The binder covers a patch of the target built from two helices and a loop. The helices offer Gly24, Trp25, Val28, Val29 and Gln32 from one stretch, and Thr43, Ser44, Tyr47, Arg48 and Ala51 from another. The loop offers Arg67, Glu68, Arg69 and Lys70. So the surface is part greasy and aromatic, part polar, and strongly basic at one edge. The target is the N-terminal domain of a bacterial PadR-type transcription regulator, a family best known for binding DNA.

Target sequence: MDERPLNATAASLLGFLHEGSKTGWDLVVTAQERIGKFWSITTSQVYRELAAMERAGLIEAGERGARERKPYTLTDEGRRAFAEWIEREPGQENIRYPLLLTVAFGAHLPPERLAAMLDAHRAAHESQLAEYERDAAVHGSNRFALATLDFGIVYERAVLDWFDLVEDRLGQ

The binder is a 71-residue minibinder made of helices. Its starting design has no reliably modelled placement on the target, so its contacts cannot be read at the outset. Every structure here is a model, and every effect on binding comes from a computed interface score, not from an experiment. Each variant is compared with the best design so far, and a mutation is carried forward only if it improves on that design.

Starting binder sequence: PLTRDDVASLFAALFENDFDPDDSIVIPMIEMILEILRLLDDGDDEEAEDMYIDLEEGMAEYIEQRFLDRQ

Co-folded model of the target and the binder:
């Protein structure tokens, strides 16, 4: 009965487990650090998928004593499931921009309130870009991780360019 | 056995220690606390305890790293 396809959250966890035994907490931290900027994963999703994958035989819990963390390792089945998943064609992204939706109806706002929203969001994106640039400066030799970080840097720079344009357009 | 008071104490410990509210791990820690409480309410005590142990040790590691980073 549990024949549903491997979802992206579950596949990501299997991916991280190729590096060795990890607990649910290790996986939450790893997911936030490595893919959290572009892939939404909640803590409850992580733990639910781990329980489901253990029941399905894709991972197994290691031995532990009382009051010890529950470590997981990949099984051969889990390695095969991940290998099959990673070869599938990625789907189209589905992007929503709440700030753009607000701007589209911006005539309904007092100009000074819209300006304040734009300033706050610009500041948030400036902070995000600075974080990415620090991460790029200290990252090692993992070229695949750097490739996704490069996307974030280019994206944030483009968004900041847009803030300049939107301020000109709206007389801010 | 794990109680709601144990979880509340763990939550209080996070608040009472030096943490950066903008740190990307803070929201996941809070989500874990809420999920543990939900599991206890549902009677899923073993799952709740497994998550509690993970969280308690992860929080301790986080707090220690915050201390070392300030040195």
């Amino acid at each position: 009965m549990d024949e549903r396809p491997l979802n992206a959250t579950a596949a990501s966890l299997l991916g991280f487990l190729h590096e060795g035994s990890k607990t649910g907490w290790d996986l939450v931290v790893t997911a936030q650090e490595r893919i959290g900027k572009f892939w939404s994963i909640t803590t409850s999703q992580v733990y639910r998928e781990l329980a489901a994958m253990e029941r399905a035989g894709l991972i197994e819990a290691g031995e532990r004593g009382a009051r010890e963390r529950k470590p997981y390792t990949l099984t051969d089945e889990g390695r095969r499931a991940f290998a099959e998943w990673i070869e599938r064609e990625p789907g189209q992204e589905n992007i929503r921009y709440p700030l753009l939706l607000t701007v589209a109806f911006g005539a309904h706002l007092p100009p000074e309130r819209l300006a304040a929203m734009l300033d706050a969001h610009r500041a948030a994106h400036e902070s995000q870009l600075a974080e990415y640039e620090r991460d790029a400066a200290v990252h090692g030799s993992n070229r695949f991780a750097l490739a996704t970080l490069d996307f974030g840097i280019v994206y944030e720079r483009a968004v900041l360019d847009w803030f300049d344009l939107v301020e000109d357009r709206l007389g801010q | 056995p794990l109680t709601r008071d144990d979880v509340a104490s763990l939550f209080a410990a996070l608040f009472e220690n030096d943490f950066d509210p903008d740190d990307s791990i803070v929201i996941p820690m809070i989500e874990m606390i809420l999920e543990i409480l939900r599991l206890l309410d549902d009677g899923d005590d073993e799952e709740a305890e497994d998550m509690y142990i993970d969280l308690e040790e992860g929080m301790a590691e986080y707090i220690e790293q915050r201390f070392l980073d300030r040195q």

## Met32Tyr

Q: Met32 lies on binder helix 2. Its partners are unknown, because the starting design is not placed with confidence. Methionine is greasy and flexible; tyrosine brings an aromatic ring and a hydroxyl. What does Met32Tyr do?

A: The mutation is predicted to improve binding, and it is kept. Binder Tyr32 now rests against target Trp25, Val28 and Thr43. A likely reason is that a broad aromatic ring suits a surface that is largely greasy but has a polar edge.

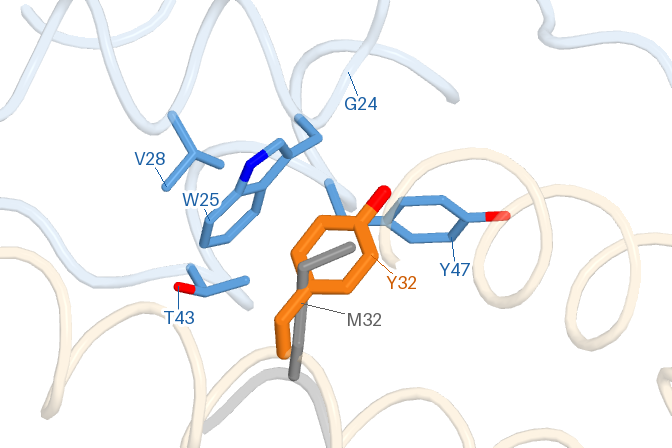
Binder Met32Tyr in close-up, with the old side chain gray, the new one orange, and target Gly24, Trp25, Val28, Thr43 and Tyr47 blue. Throughout, dashed lines are the polar contacts of just the one model drawn; the text follows the consensus of the predictions, so the two can differ.

## Ile53Ser

Q: Ile53 sits on binder helix 3, where it lies against target Arg67 and Glu68 in the loop. Serine is smaller and polar. How does the interface respond to Ile53Ser?

A: This variant is predicted to bind far more weakly, so the best design so far stands. The model no longer places the binder reliably, and Ser53 has no contacts that can be trusted. Serine probably offers too little greasy surface to cover the loop.

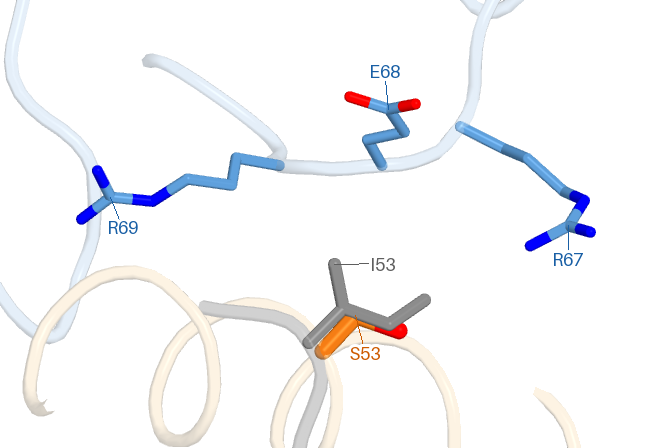
Binder Ile53Ser, shown with target Arg67, Glu68 and Arg69.

## Asp50Ser + Gly58Gln

Q: Both positions are on binder helix 3. Asp50 forms a salt bridge with target Arg64, while Gly58, with no side chain, only grazes target Trp25 and Arg69. What happens when Asp50Ser and Gly58Gln are made together?

A: The pair is computed to be strongly unfavorable, and neither mutation is kept. Confidence in the placement is lost, so the new contacts are unknown. Losing the negative charge that faces Arg64 may be part of the cost, but the two mutations are not separated here.

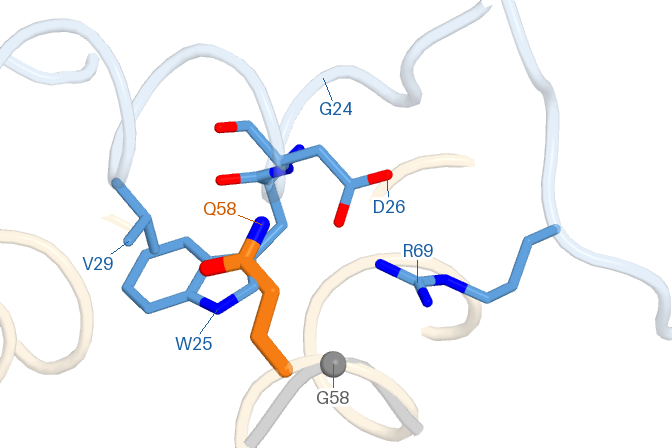
Binder Gly58Gln, laid onto the earlier design's pose, with target Gly24, Trp25, Asp26, Val29 and Arg69.

## Asp54Leu + Gly58Leu

Q: Asp54, on binder helix 3, is busy. It touches target Thr23 and Trp25, hydrogen-bonds to Thr23 and to the backbone of Gly24 and Trp25, and pairs its charge with target Arg69. Gly58 again only grazes Trp25 and Arg69. Can two leucines do better?

A: Together they are expected to hurt binding badly, and the best design so far is unchanged. The variant has no dependable placement. Leucine can replace neither the hydrogen bonds nor the charge of Asp54, which is a plausible reason, though Gly58Leu may share the blame.

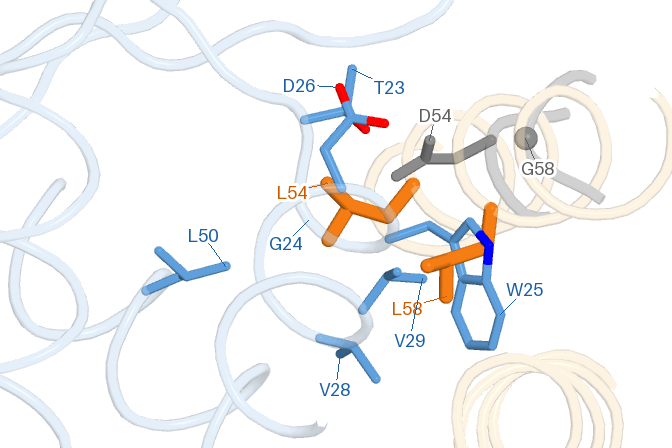
Binder Asp54Leu and Gly58Leu, laid onto the earlier design's pose, with target Thr23, Gly24, Trp25, Asp26, Val28, Val29 and Leu50.

## Ile25Val + Met59Gln

Q: Two greasy residues reach target Trp25 from different helices: Ile25 on binder helix 2, which also touches target Val29, and Met59 on binder helix 3. Ile25Val trims one slightly, and Met59Gln makes the other polar. What is the combined effect?

A: Binding is predicted to be weaker, though not drastically, and the variant is set aside. Val25 still meets Trp25 but loses Val29, and Gln59 has no lasting contact with the target. Reduced greasy cover around Trp25 fits the result, without showing which mutation matters more.

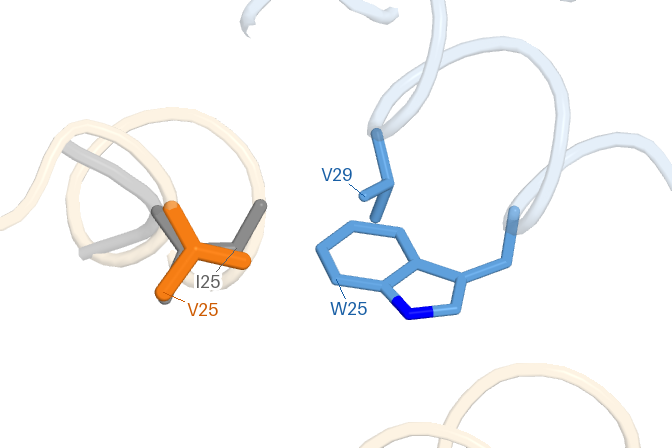
Binder Ile25Val, shown with target Trp25 and Val29.

## Met59Lys

Q: Met59 is now changed alone. It still lies against target Trp25 from binder helix 3, and lysine would put a positive charge there. Does Met59Lys help or hurt?

A: It is expected to hurt, and by a wide margin; Met59 stays. The model gives no reliable placement, so any contact of Lys59 is unknown. A charged side chain is probably a poor substitute for a greasy one beside Trp25.

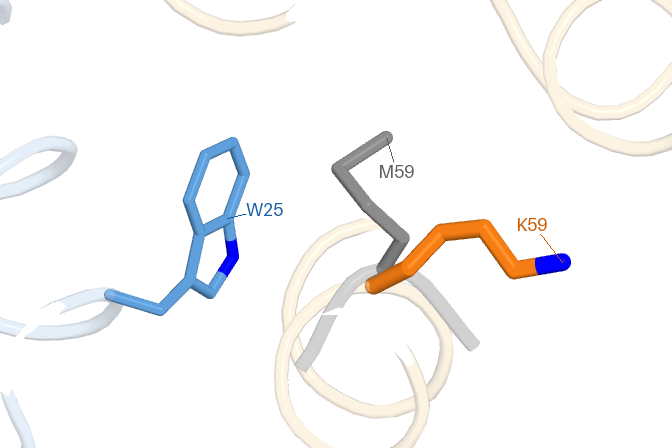
Binder Met59Lys, shown with target Trp25.

## Glu31Gln + Ile53Ala + Glu57Ser

Q: Glu31, on binder helix 2, hydrogen-bonds to the backbone of target Thr43. On binder helix 3, Ile53 covers target Arg67 and Glu68, and Glu57 lies against target Arg69. What follows from Glu31Gln, Ile53Ala and Glu57Ser together?

A: The triple variant is computed to be highly unfavorable, and none of it is carried forward. Its placement is too uncertain for contacts to be read. The mutations remove two negative charges and much of a greasy side chain, any of which could matter near a basic loop; the variant cannot say which does.

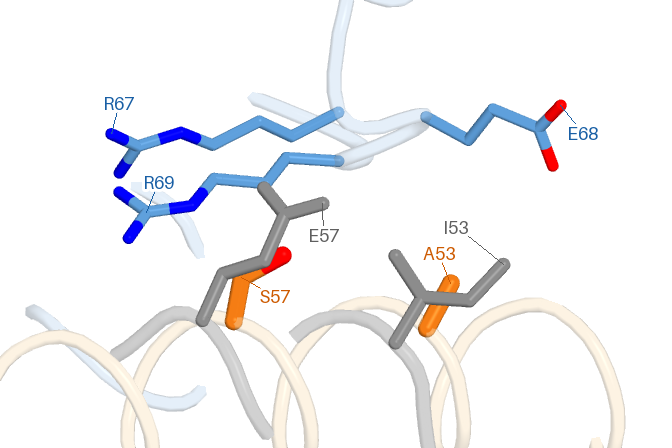
Binder Ile53Ala and Glu57Ser, shown with target Arg67, Glu68 and Arg69.

## Ile53Thr

Q: Ile53 still covers target Arg67 and Glu68 from binder helix 3. Threonine keeps a branched shape but is smaller and carries a hydroxyl. Is Ile53Thr a fair exchange?

A: The prediction is weaker binding, a plain loss rather than a collapse, and isoleucine remains. Thr53 still touches both Arg67 and Glu68, so the list of contacts does not explain the drop. Threonine's smaller greasy surface may be the reason.

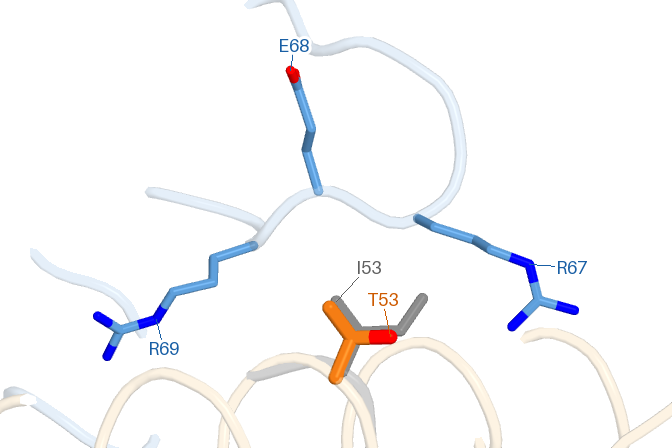
Binder Ile53Thr, shown with target Arg67, Glu68 and Arg69.

## Ile53Asn

Q: At the same place on binder helix 3, against the same target residues, Arg67 and Glu68, asparagine would bring a polar amide. How does Ile53Asn fare?

A: It is predicted to impair binding severely, and the best design so far keeps Ile53. The modelled placement is again unreliable, with no contacts to compare. Asparagine's polarity is the likely problem, in line with the serine and threonine results.

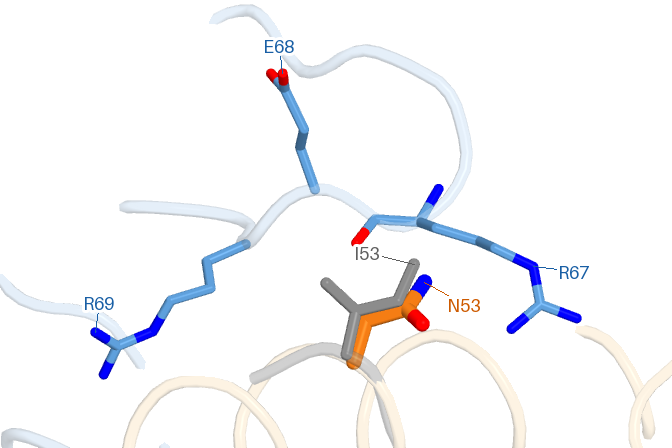
Binder Ile53Asn, shown with target Arg67, Glu68 and Arg69.

## Asp44Glu + Glu47Ile

Q: Asp44 lies in a binder loop and has no lasting contact with the target. Glu47, on binder helix 3, hydrogen-bonds to target Tyr47. Asp44Glu lengthens an acid, and Glu47Ile trades an acid for a greasy residue. What do they do together?

A: The pair is predicted to bind more tightly, and both mutations are kept. Binder Glu44 forms a salt bridge with target Arg48, and binder Ile47 lies against target Tyr47 and Arg48. Glu35, Leu39 and Asp50 of the binder also gain contacts, while Ile25 and Pro28 lose some. A longer acid for Arg48 and a greasy partner for Tyr47 both make sense, but their shares are not separated.

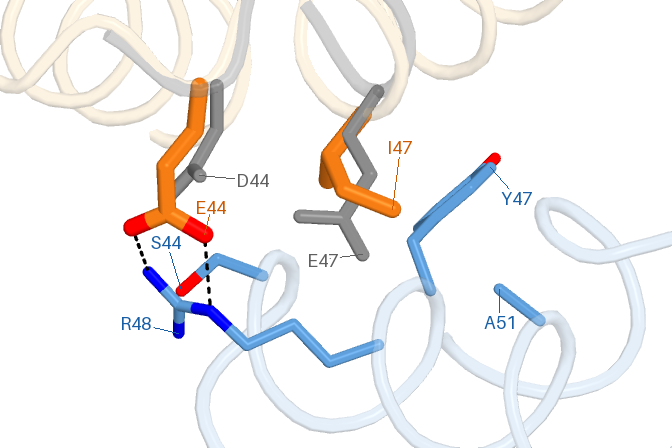
Binder Glu47Ile and Asp44Glu, with the old binder laid onto the new pose, and target Ser44, Tyr47, Arg48 and Ala51.

## Glu61Pro

Q: Glu61, on binder helix 3, forms a salt bridge with target Arg69. Proline has no charge and tends to disturb helices. What does Glu61Pro do?

A: It is computed to be very unfavorable, so Glu61 is retained. Confidence in the binder's placement disappears, and with it any readable contact. The lost charge opposite Arg69, the strain on the helix, or both may be responsible.

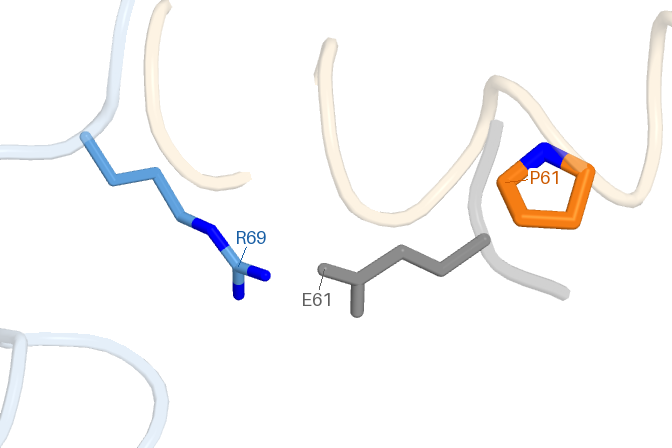
Binder Glu61Pro, shown with target Arg69.

## Tyr32Met + Glu44Asp + Ile53Glu

Q: Tyr32 on binder helix 2 now touches target Trp25, Val28, Thr43 and Tyr47, with a hydrogen bond to Tyr47. Glu44 in the loop pairs with target Arg48, and Ile53 on helix 3 has shifted to lie against target Arg64. What if Tyr32Met, Glu44Asp and Ile53Glu are made at once?

A: Binding is predicted to be far weaker, and all three are dropped. Met32 loses Val28 and the hydrogen bond to Tyr47. Asp44 keeps its salt bridge with Arg48, and Glu53 even gains one with Arg64. The losses at position 32 offer one possible reason, but the mutations are not tested apart.

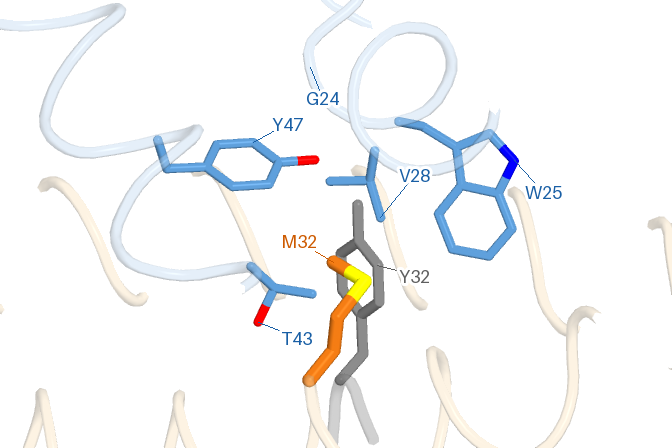
Binder Tyr32Met, shown with target Gly24, Trp25, Val28, Thr43 and Tyr47.

## Asp54Tyr

Q: Asp54, on binder helix 3, touches target Trp25, Tyr47 and Arg69. It hydrogen-bonds to Tyr47, and its own backbone hydrogen-bonds to Arg69. Would a large aromatic residue, Asp54Tyr, serve as well?

A: The mutation is expected to hurt binding greatly, and aspartate stays. No trustworthy placement remains for the new side chain. Tyrosine is much bulkier and lacks the negative charge, so it probably cannot fill the role of a small acid here.

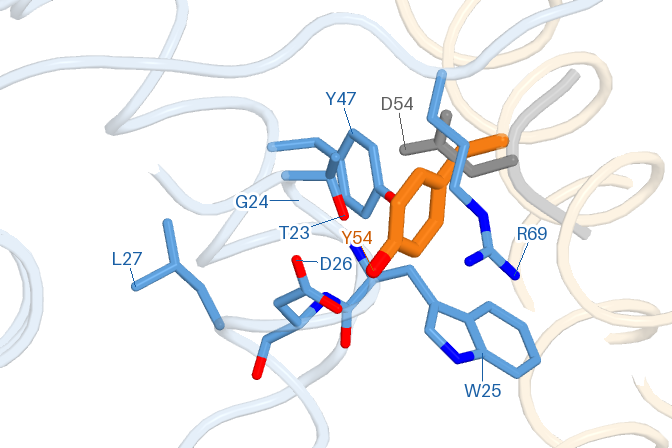
Binder Asp54Tyr, laid onto the earlier design's pose, with target Thr23, Gly24, Trp25, Asp26, Leu27, Tyr47 and Arg69.

## Tyr32Ala + Glu61Phe

Q: Tyr32, on binder helix 2, meets target Trp25, Val28, Thr43 and Tyr47 and hydrogen-bonds to Tyr47. Glu61, on helix 3, pairs with target Arg69. Tyr32Ala strips away a ring, and Glu61Phe swaps a charge for one. What is the result?

A: This variant is predicted to bind much more weakly, and the best design so far does not change. Ala32 reaches only Trp25 and Thr43, Phe61 makes no lasting contact, and binder Asp54 loses its contacts with Arg69. The lost aromatic surface and the lost charge are both reasonable causes, not separable here.

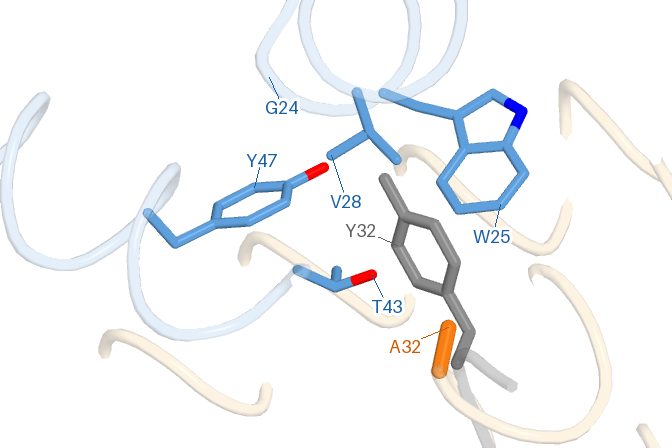
Binder Tyr32Ala, shown with target Gly24, Trp25, Val28, Thr43 and Tyr47.

## Gly58Glu

Q: Gly58, on binder helix 3, still does little more than graze target Trp25 and Arg69. Glutamate would add length and a negative charge, near a basic residue but also near target Asp26. Which influence prevails in Gly58Glu?

A: The mutation is computed to be favorable and is carried forward. Glu58 lies against Trp25 and forms a salt bridge with Arg69, though its charge also comes close to the like charge of Asp26. Other contacts shift in both directions. The attraction to Arg69 probably outweighs the repulsion from Asp26.

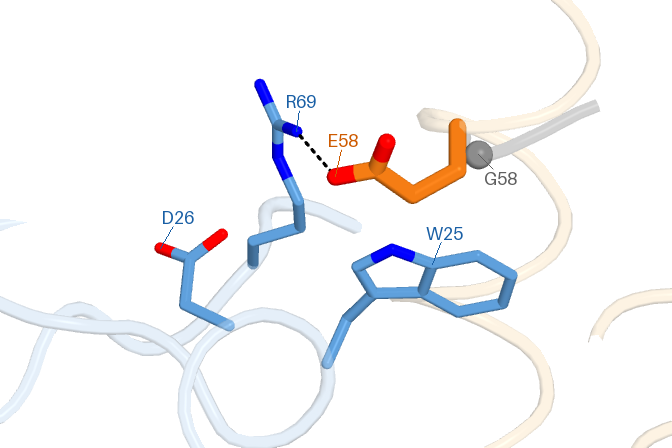
Binder Gly58Glu, shown with target Trp25, Asp26 and Arg69.

## Pro28Leu + Glu35Asp + Glu57Ala

Q: On binder helix 2, Pro28 touches target Trp25, and Glu35 touches and hydrogen-bonds to target Ser44. On helix 3, Glu57 lies against target Glu68 and Arg69, with a salt bridge to Arg69 and a hydrogen bond to its backbone. What do Pro28Leu, Glu35Asp and Glu57Ala do together?

A: As a set, they are predicted to improve binding, and all three are kept. Leu28 covers Val28 as well as Trp25, Asp35 hydrogen-bonds to Thr43 instead of Ser44, and Ala57 gives up the salt bridge but touches Arg67 and Arg69. Binder Met29, Met51 and Ala60 also gain contacts. Extra greasy cover from Leu28 may help, but no single mutation can be credited.

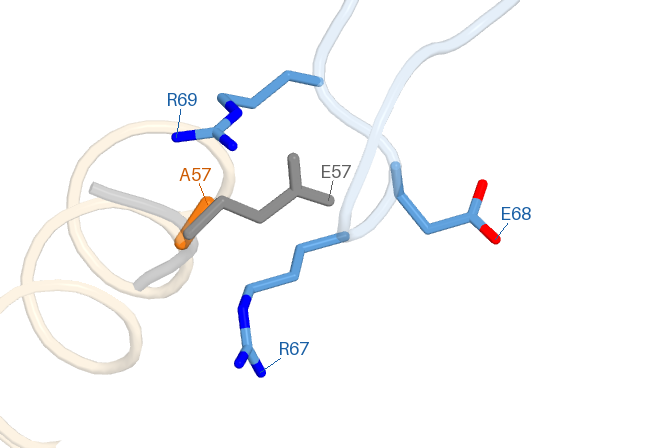
Binder Glu57Ala, shown with target Arg67, Glu68 and Arg69.

## Glu61Asp

Q: Glu61, on binder helix 3, now lies against target Arg67 and keeps its salt bridge with target Arg69. Aspartate has the same charge on a shorter side chain. Does Glu61Asp matter?

A: Hardly: predicted binding is about the same, and the best design so far is left as it was. Asp61 stays against Arg67 and forms salt bridges with both Arg67 and Arg69. Retaining the negative charge probably explains the near-equal result.

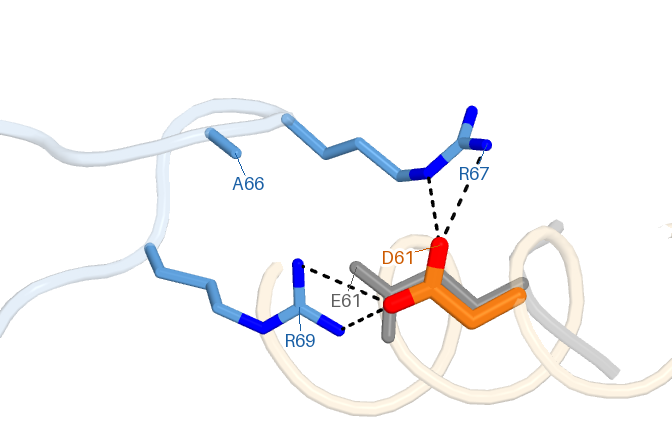
Binder Glu61Asp, shown with target Ala66, Arg67 and Arg69.

## Asp5Ala + Ile27Pro + Glu61Asp

Q: Asp5 on binder helix 1 and Ile27 on helix 2 have no lasting contact with the target. Glu61 on helix 3 touches target Arg67 and pairs with target Arg69. What changes when Asp5Ala and Ile27Pro join Glu61Asp?

A: Again there is no clear predicted gain or loss, and none of the three is adopted. Ala5 and Pro27 still make no lasting contact, while Asp61 pairs with both Arg67 and Arg69. The unchanged charge at position 61 and the remoteness of the other two positions fit this outcome.

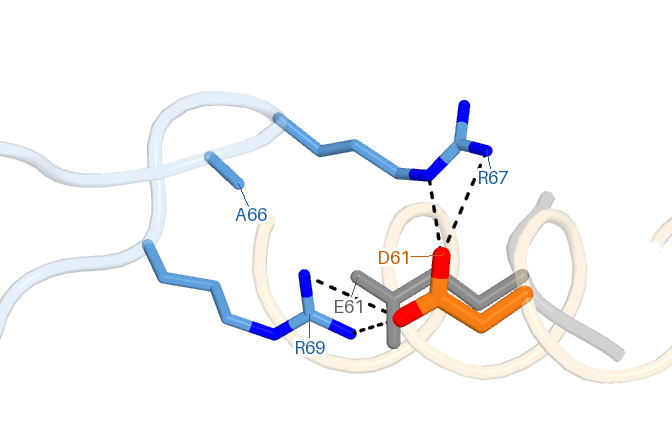
Binder Glu61Asp, shown with target Ala66, Arg67 and Arg69.

The overall best is therefore the design that took up Pro28Leu + Glu35Asp + Glu57Ala, on top of Met32Tyr, Asp44Glu, Glu47Ile and Gly58Glu. It is predicted to bind far better than the start, with a confidently modelled interface.

Final binder sequence: PLTRDDVASLFAALFENDFDPDDSIVILMIEYILDILRLLDDGEDEIAEDMYIDLEAEMAEYIEQRFLDRQ

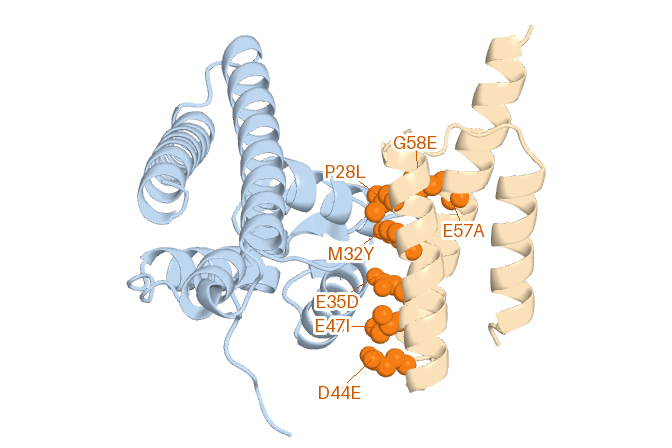
The whole final complex, with the target pale blue, the binder pale orange, and the side chains that differ from the start as orange spheres.

## What this target wants from a binder

Around target Trp25 and Val28, the predictions favor greasy and aromatic side chains from binder helix 2: Ile25, Leu28, Met29 and above all Tyr32, which also reaches Thr43 and Tyr47. Tyrosine at 32 is supported on its own by the first variant; its later replacements came with other mutations. Lysine at 59 is best avoided, even though Met59 is not among the final design's contacts.

Near target Tyr47 and Arg48, Ile47 and Glu44 work well as a pair, one greasy and one acidic. Position 53 favors isoleucine: serine, asparagine and, less severely, threonine are each predicted to weaken binding.

Toward the basic loop, well-placed acids are favored. Glu58 pairs with target Arg69, despite the nearby Asp26. Position 61 accepts glutamate or aspartate about equally, but not proline. Asp54, which hydrogen-bonds to Tyr47 and to the backbone of Trp25, should not become tyrosine, and leucine looks doubtful too, though it was tried only alongside Gly58Leu. Not every acid is essential: Ala57 belongs to a favorable set, although its own effect is unknown.